# Minibinder substitutions against a PadR family regulator

The target is a PadR family transcriptional regulator from Micromonosporaceae.

Target sequence: MVLDDVLLALLGGRDSSAWELRQRHDEIFGSARRMDIVRVMAAVTRLERSGFLRVDAAVPARMASGNRRTCSLTAAGRQRQRAWLCDLTPEVSIEDVYVRGMLAVEAADEATFDTFVRNGLAVTRARMLALGDDAAGAAAVTRAKAAFERETVRALAMWLHQLPDHRYPRSAAG

Starting binder sequence: SNYKEEFRGAVKAFRKYLRKFRKVRKKIKEDGASEEERRELKQLKEGLRLFWEFFNLYVKSSSPEYLRALREMKEAQREIN

All structures and binding changes here are computed predictions, not measurements.

## Binder helix 2 and the target surface around M41

Does F54H, in the binder's helix 2, improve, impair or maintain binding? It likely improves it. The starting design has no reliably predicted position on the target, whereas this one settles with H54 against target M41 and V44. Histidine keeps a flat ring but is smaller and more polar than phenylalanine, which may suit this spot better. This design becomes the running best.

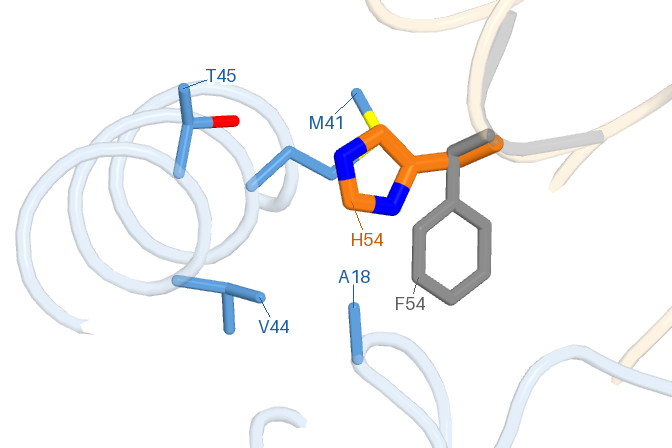
F54H near target A18, M41, V44 and T45, with the old binder laid onto the new pose; close-ups show the old side chain in gray, the new one in orange and target residues in blue. In every panel, a dashed line is a polar contact in that particular model; a bond that most other predictions lack is treated as absent in the text.

Is G47A tolerated without loss of affinity? Yes, and predicted affinity even improves. G47, also in helix 2, only grazes target V38 and M41, while alanine rests against V38. Binder Y3 also gains a contact with target R68. The added methyl group probably fills a small hydrophobic gap and may steady the helix. G47A is carried forward.

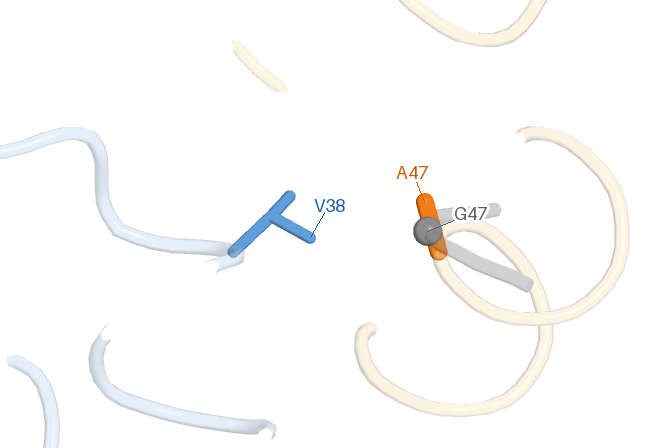
G47A beside target V38.

Is A47K bad news for binding? Yes, predicted binding suffers badly. The alanine sits against target V38, and with lysine there the binder can no longer be placed reliably. A long, charged side chain plausibly has no room so close to a valine. The running best keeps A47.

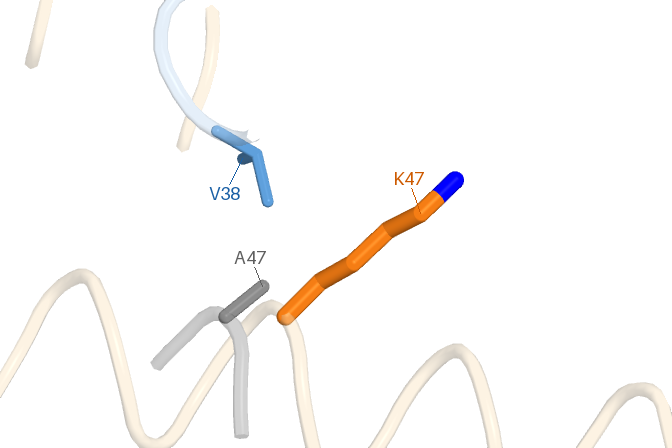
A47K beside target V38.

Would you expect H54F to improve, impair or maintain binding? It likely impairs it severely. Trading away the histidine that meets target M41 and V44 leaves no dependable model of the complex, even with A47 present. A ring alone is apparently not enough, and histidine's size or polarity seems to matter. H54 stays.

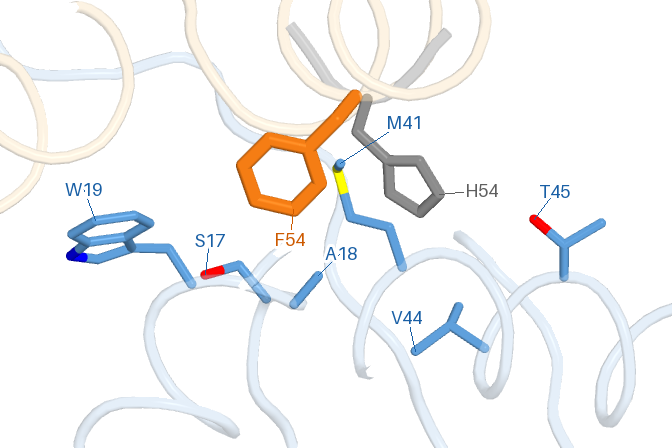
H54F laid onto the earlier design's pose, with target S17, A18, W19, M41, V44 and T45.

Can the binder take L50Q without losing affinity? No, much of the predicted affinity is lost. L50 lies in helix 2 against target M41 and A42, and the glutamine design finds no convincing placement. The likely cause is a polar amide facing two nonpolar side chains that cannot satisfy its hydrogen bonding. L50 is retained.

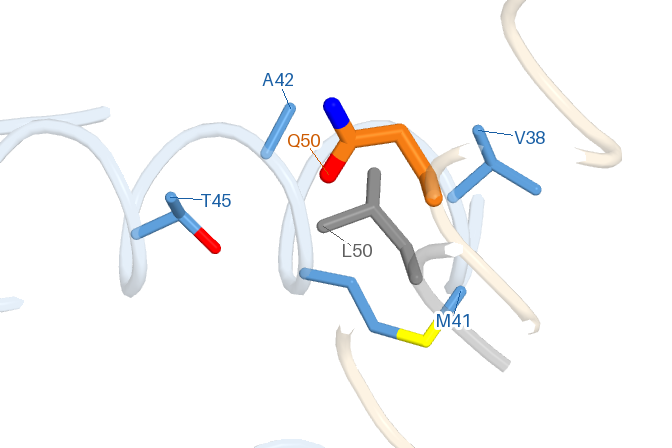
L50Q among target V38, M41, A42 and T45.

## The binder's loops and outlying positions

Does V59P spell trouble for binding? No, the prediction is about neutral. V59, in the loop after helix 2, has no lasting contact with the target. Proline reaches target A58 and N67, the binder shifts, and its L57 meets target V55. These added contacts bring no clear benefit, so the running best is unchanged.

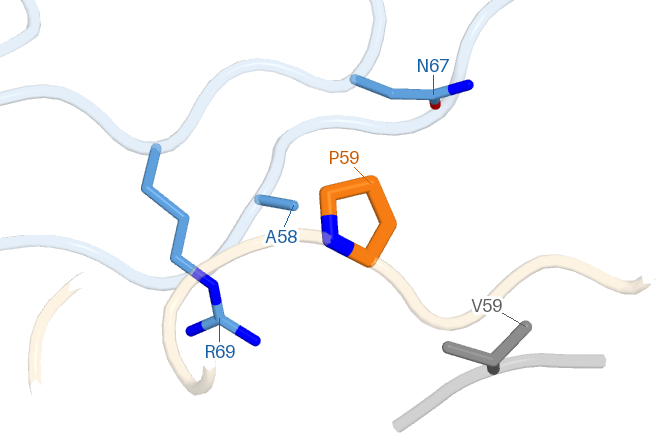
V59P with target A58, N67 and R69, the old binder laid onto the new pose.

Does S1N+K42R strengthen, weaken or maintain binding? It likely maintains it. S1, at the binder's N terminus, just brushes target Q23, and asparagine holds no consistent contact. Position 42 in helix 2 stays uninvolved as either lysine or arginine, and keeps its positive charge. Both sites seem peripheral, and neither substitution is kept.

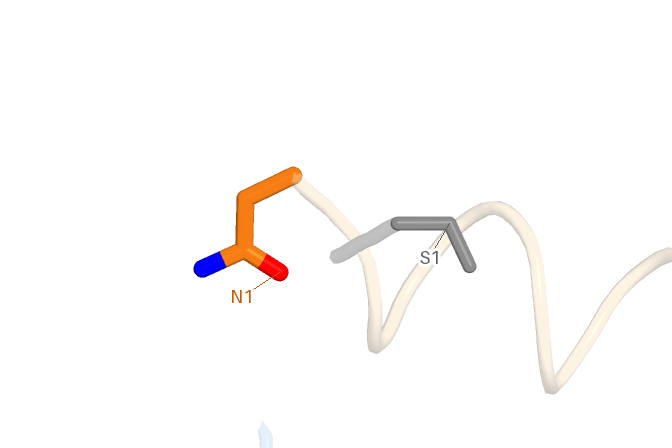
S1N, with the old binder laid onto the new pose and no target residue close enough to draw.

## The two helices facing target W19 and V38

Is E6Y tolerated without loss of affinity? No, predicted affinity drops. E6 in helix 1 lies against target W19 and forms a salt bridge with target R68. Tyrosine keeps the W19 contact and reaches target E20 and Q23, but has no charge to pair with the arginine. The wider contact apparently does not repay that loss, and E6 stays.

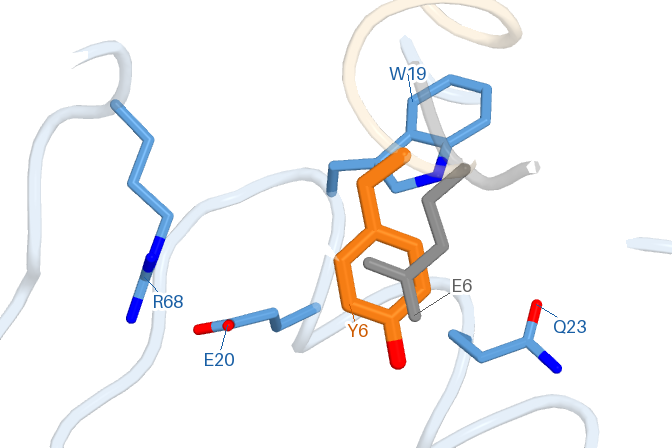
E6Y with target W19, E20, Q23 and R68.

Is Y17F bad news for binding? Yes, modelled binding falls sharply. Y17 in helix 1 makes a hydrogen bond to target D36 and leans on target V38, while the phenylalanine design has no trustworthy docked position. Only the hydroxyl group is removed, which suggests that the bond to D36 is an important anchor. The running best keeps Y17.

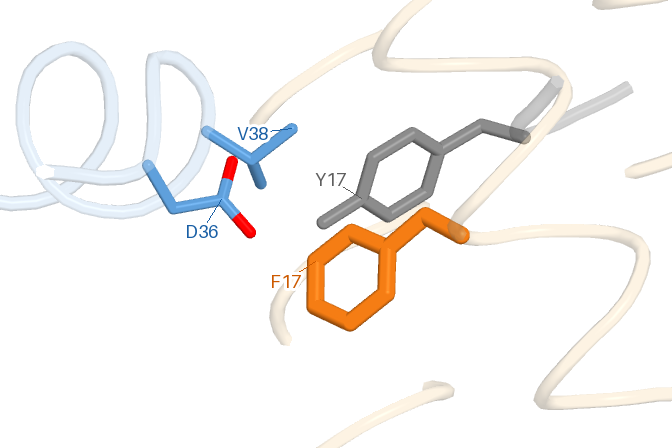
Y17F beside target D36 and V38.

Will A47R improve, impair or maintain binding? It likely impairs it greatly. Alanine's close fit with target V38 gives way to a complex that cannot be modelled with confidence. Arginine thus behaves like lysine, although the pair cannot tell us whether bulk or positive charge is to blame. A47 remains.

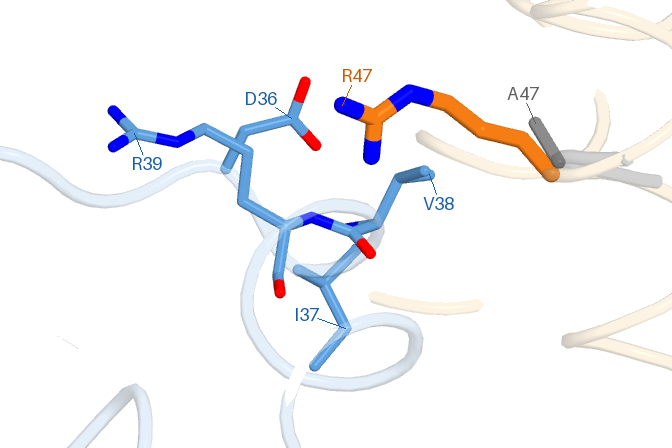
A47R laid onto the earlier design's pose, with target D36, I37, V38 and R39.

Can the binder accept A10F without losing affinity? Yes, and predicted affinity even rises greatly. A10 in helix 1 rests on target W19, while phenylalanine makes only light contact with target W19 and M41. The binder shifts, however, bringing its L57 against target V55. The local contacts do not explain so large a gain, which may come from the new seating as a whole. This design becomes the running best.

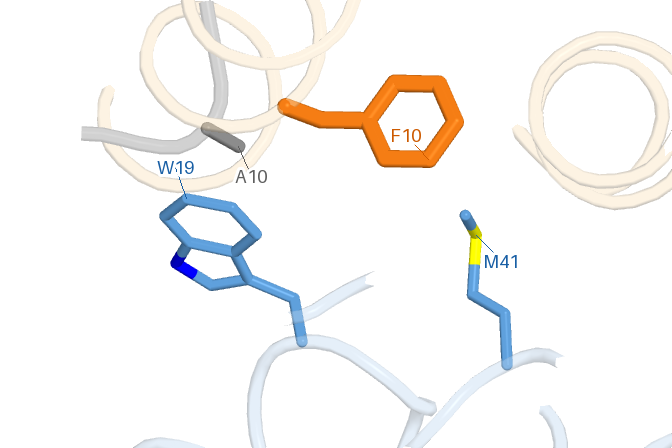
A10F beside target W19 and M41.

Does G9Y hurt binding? Yes, binding is predicted to suffer. G9 in helix 1 only skims target W19. Tyrosine lies against target W19 and R22 and makes a hydrogen bond to R22, but binder E6 loses its hydrogen bond to target S17. The large ring may win its own contacts at a neighbor's expense. G9 is kept.

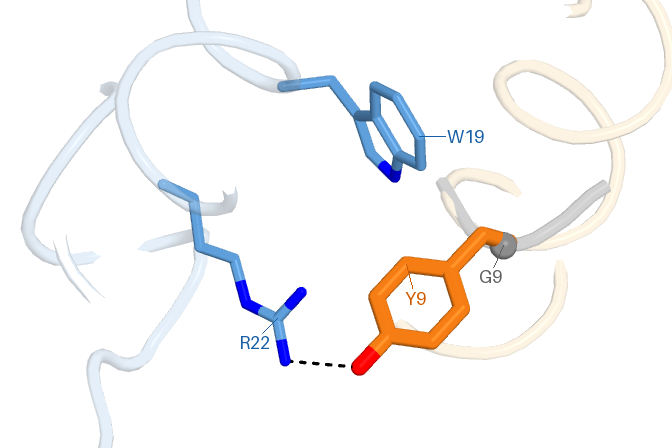
G9Y beside target W19 and R22.

Would E6N+L50Y improve, impair or maintain binding? It likely impairs it severely. In the running best, E6 bonds to target S17 and touches W19, while L50 covers target M41 and A42. With both replaced, no reliable placement emerges. Asparagine is shorter than glutamate and uncharged, and tyrosine may crowd the leucine's site, but the blame cannot be divided between them. Neither is kept.

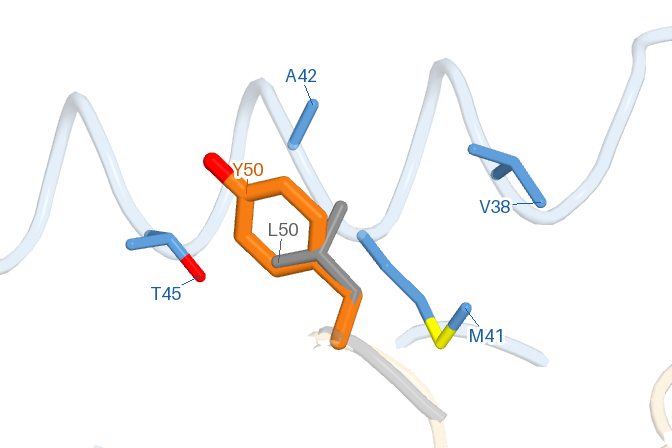
L50Y laid onto the earlier design's pose, with target V38, M41, A42 and T45.

## The end of helix 2 and the target loop around R69

Is L57W+V59P tolerated without loss of affinity? Yes, and computed affinity even improves. Beforehand, binder L57 contacts target V55, A57 and T70 and shares a backbone hydrogen bond with target A58, which binder V59 also touches. Tryptophan spreads across target S17, V44, V55, R69, T70 and C71, and its backbone bonds to that of R69. Proline lies along target G66, N67 and R68.

Binder E6 and Y58 also gain contact with target R68, though binder E53 comes close to the like-charged target E48. The broad indole and rigid proline plausibly fit this target loop well together. V59P alone is neutral in an earlier design and L57W is not tested alone, so the credit goes to the pair. Both are carried forward.

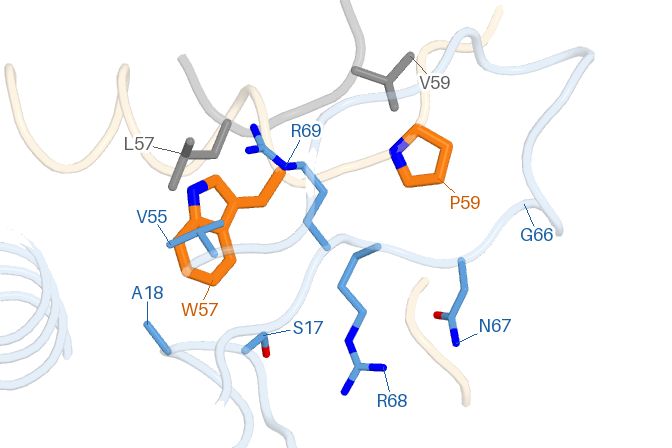
L57W+V59P with target S17, A18, V55, G66, N67, R68 and R69.

Is K60G bad news for binding? No, the predicted effect is neutral. Neither lysine nor glycine at this binder loop position keeps in contact with the target, so removing the side chain probably costs the interface little. The running best retains K60.

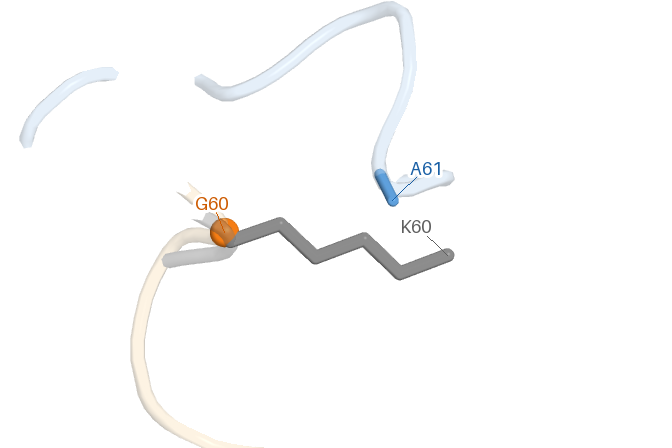
K60G near target A61.

Does N56S raise, lower or maintain binding? It likely maintains it. Asparagine and serine at this helix 2 position both just graze target R69. One small polar side chain seems as serviceable as the other at so light a contact, and N56 stays.

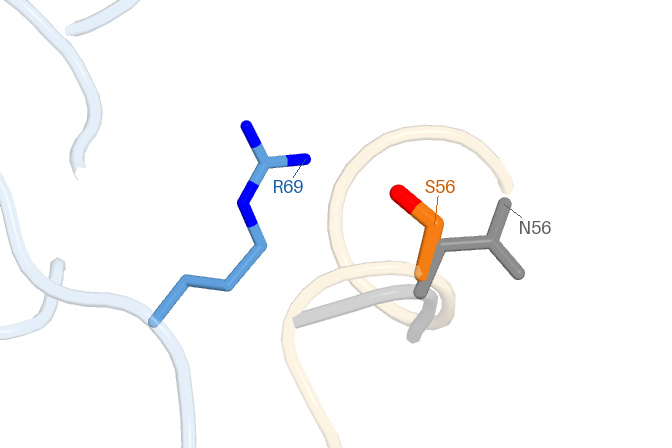
N56S beside target R69.

## The rings near target W19 and M41

Can the binder take F10W+H54V without losing affinity? No, predicted affinity falls steeply. F10 now rests on target W19, and tryptophan extends that contact to target I37 and M41. Valine at binder position 54 keeps target M41 but loses V44.

Elsewhere, binder E6, A13 and F51 lose their contacts with target R68, W19 and I37, respectively. E6 also approaches the like-charged target E20, while binder W57 picks up target A18. Enlarging one side chain while shrinking another may unsettle both helices, but neither substitution is tested alone. The running best is unchanged.

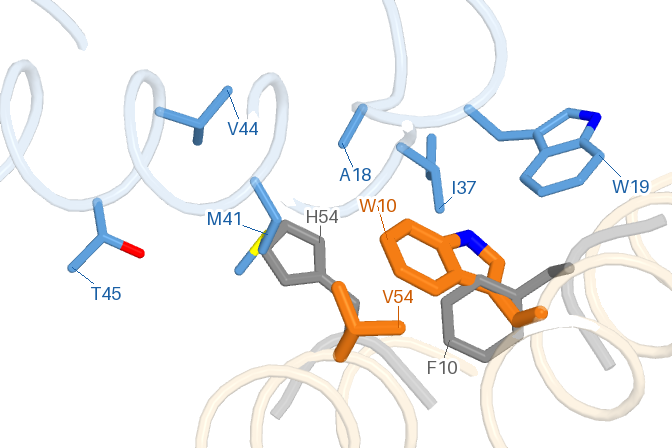
F10W+H54V with target A18, W19, I37, M41, V44 and T45.

Does F10Y spell trouble for binding? No, modelled binding stays about the same. Either ring lies against target W19, so the added hydroxyl appears to be accommodated. Binder N56 gains a hydrogen bond to target R69, and binder E53 no longer sits close to target E48, yet no clear gain follows. F10 is retained.

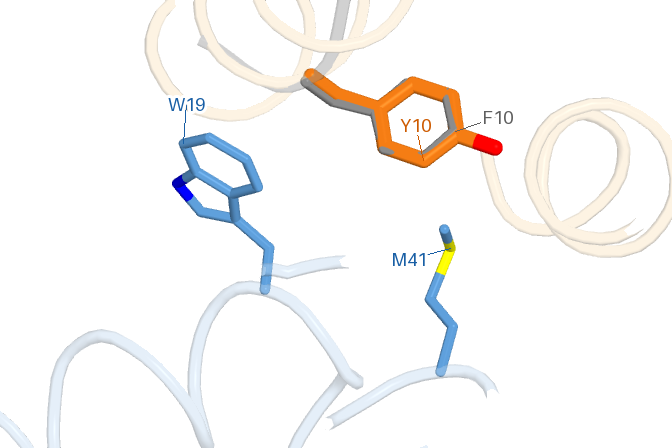
F10Y beside target W19 and M41.

## The whole interface

The best design overall carries A10F+G47A+F54H+L57W+V59P. It is predicted to bind far better than the start, through a confidently modelled interface.

Final binder sequence: SNYKEEFRGFVKAFRKYLRKFRKVRKKIKEDGASEEERRELKQLKEALRLFWEHFNWYPKSSSPEYLRALREMKEAQREIN

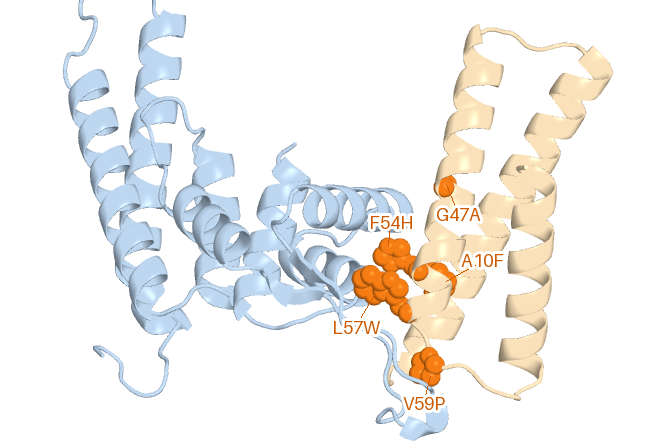
The whole final complex, with the target in pale blue, the binder in pale orange and side chains that differ from the start as orange spheres.

Along binder helix 2, the predictions favor a close fit to the target's nonpolar surface: a small alanine at 47 against V38, a hydrophobic leucine at 50 against M41 and A42, and histidine at 54 against M41 and V44. Binder F51 shares this surface but is never varied. At the helix's end, they favor tryptophan at 57 paired with proline at 59, together covering the target from G66 to C71.

On helix 1, they favor glutamate at 6 for target S17 and R68, phenylalanine or tyrosine at 10 beside target W19, and tyrosine at 17 with its hydroxyl available to target D36. The substitutions tried at binder positions 1, 42, 56 and 60 make little predicted difference.

The predictions argue against long, positively charged side chains at binder position 47, glutamine at 50, phenylalanine at 17 or 54, tyrosine at 6 or 9, and the pairs E6N+L50Y and F10W+H54V. They also disfavor added bulk on helix 1 when it costs E6 its salt bridge or hydrogen bond.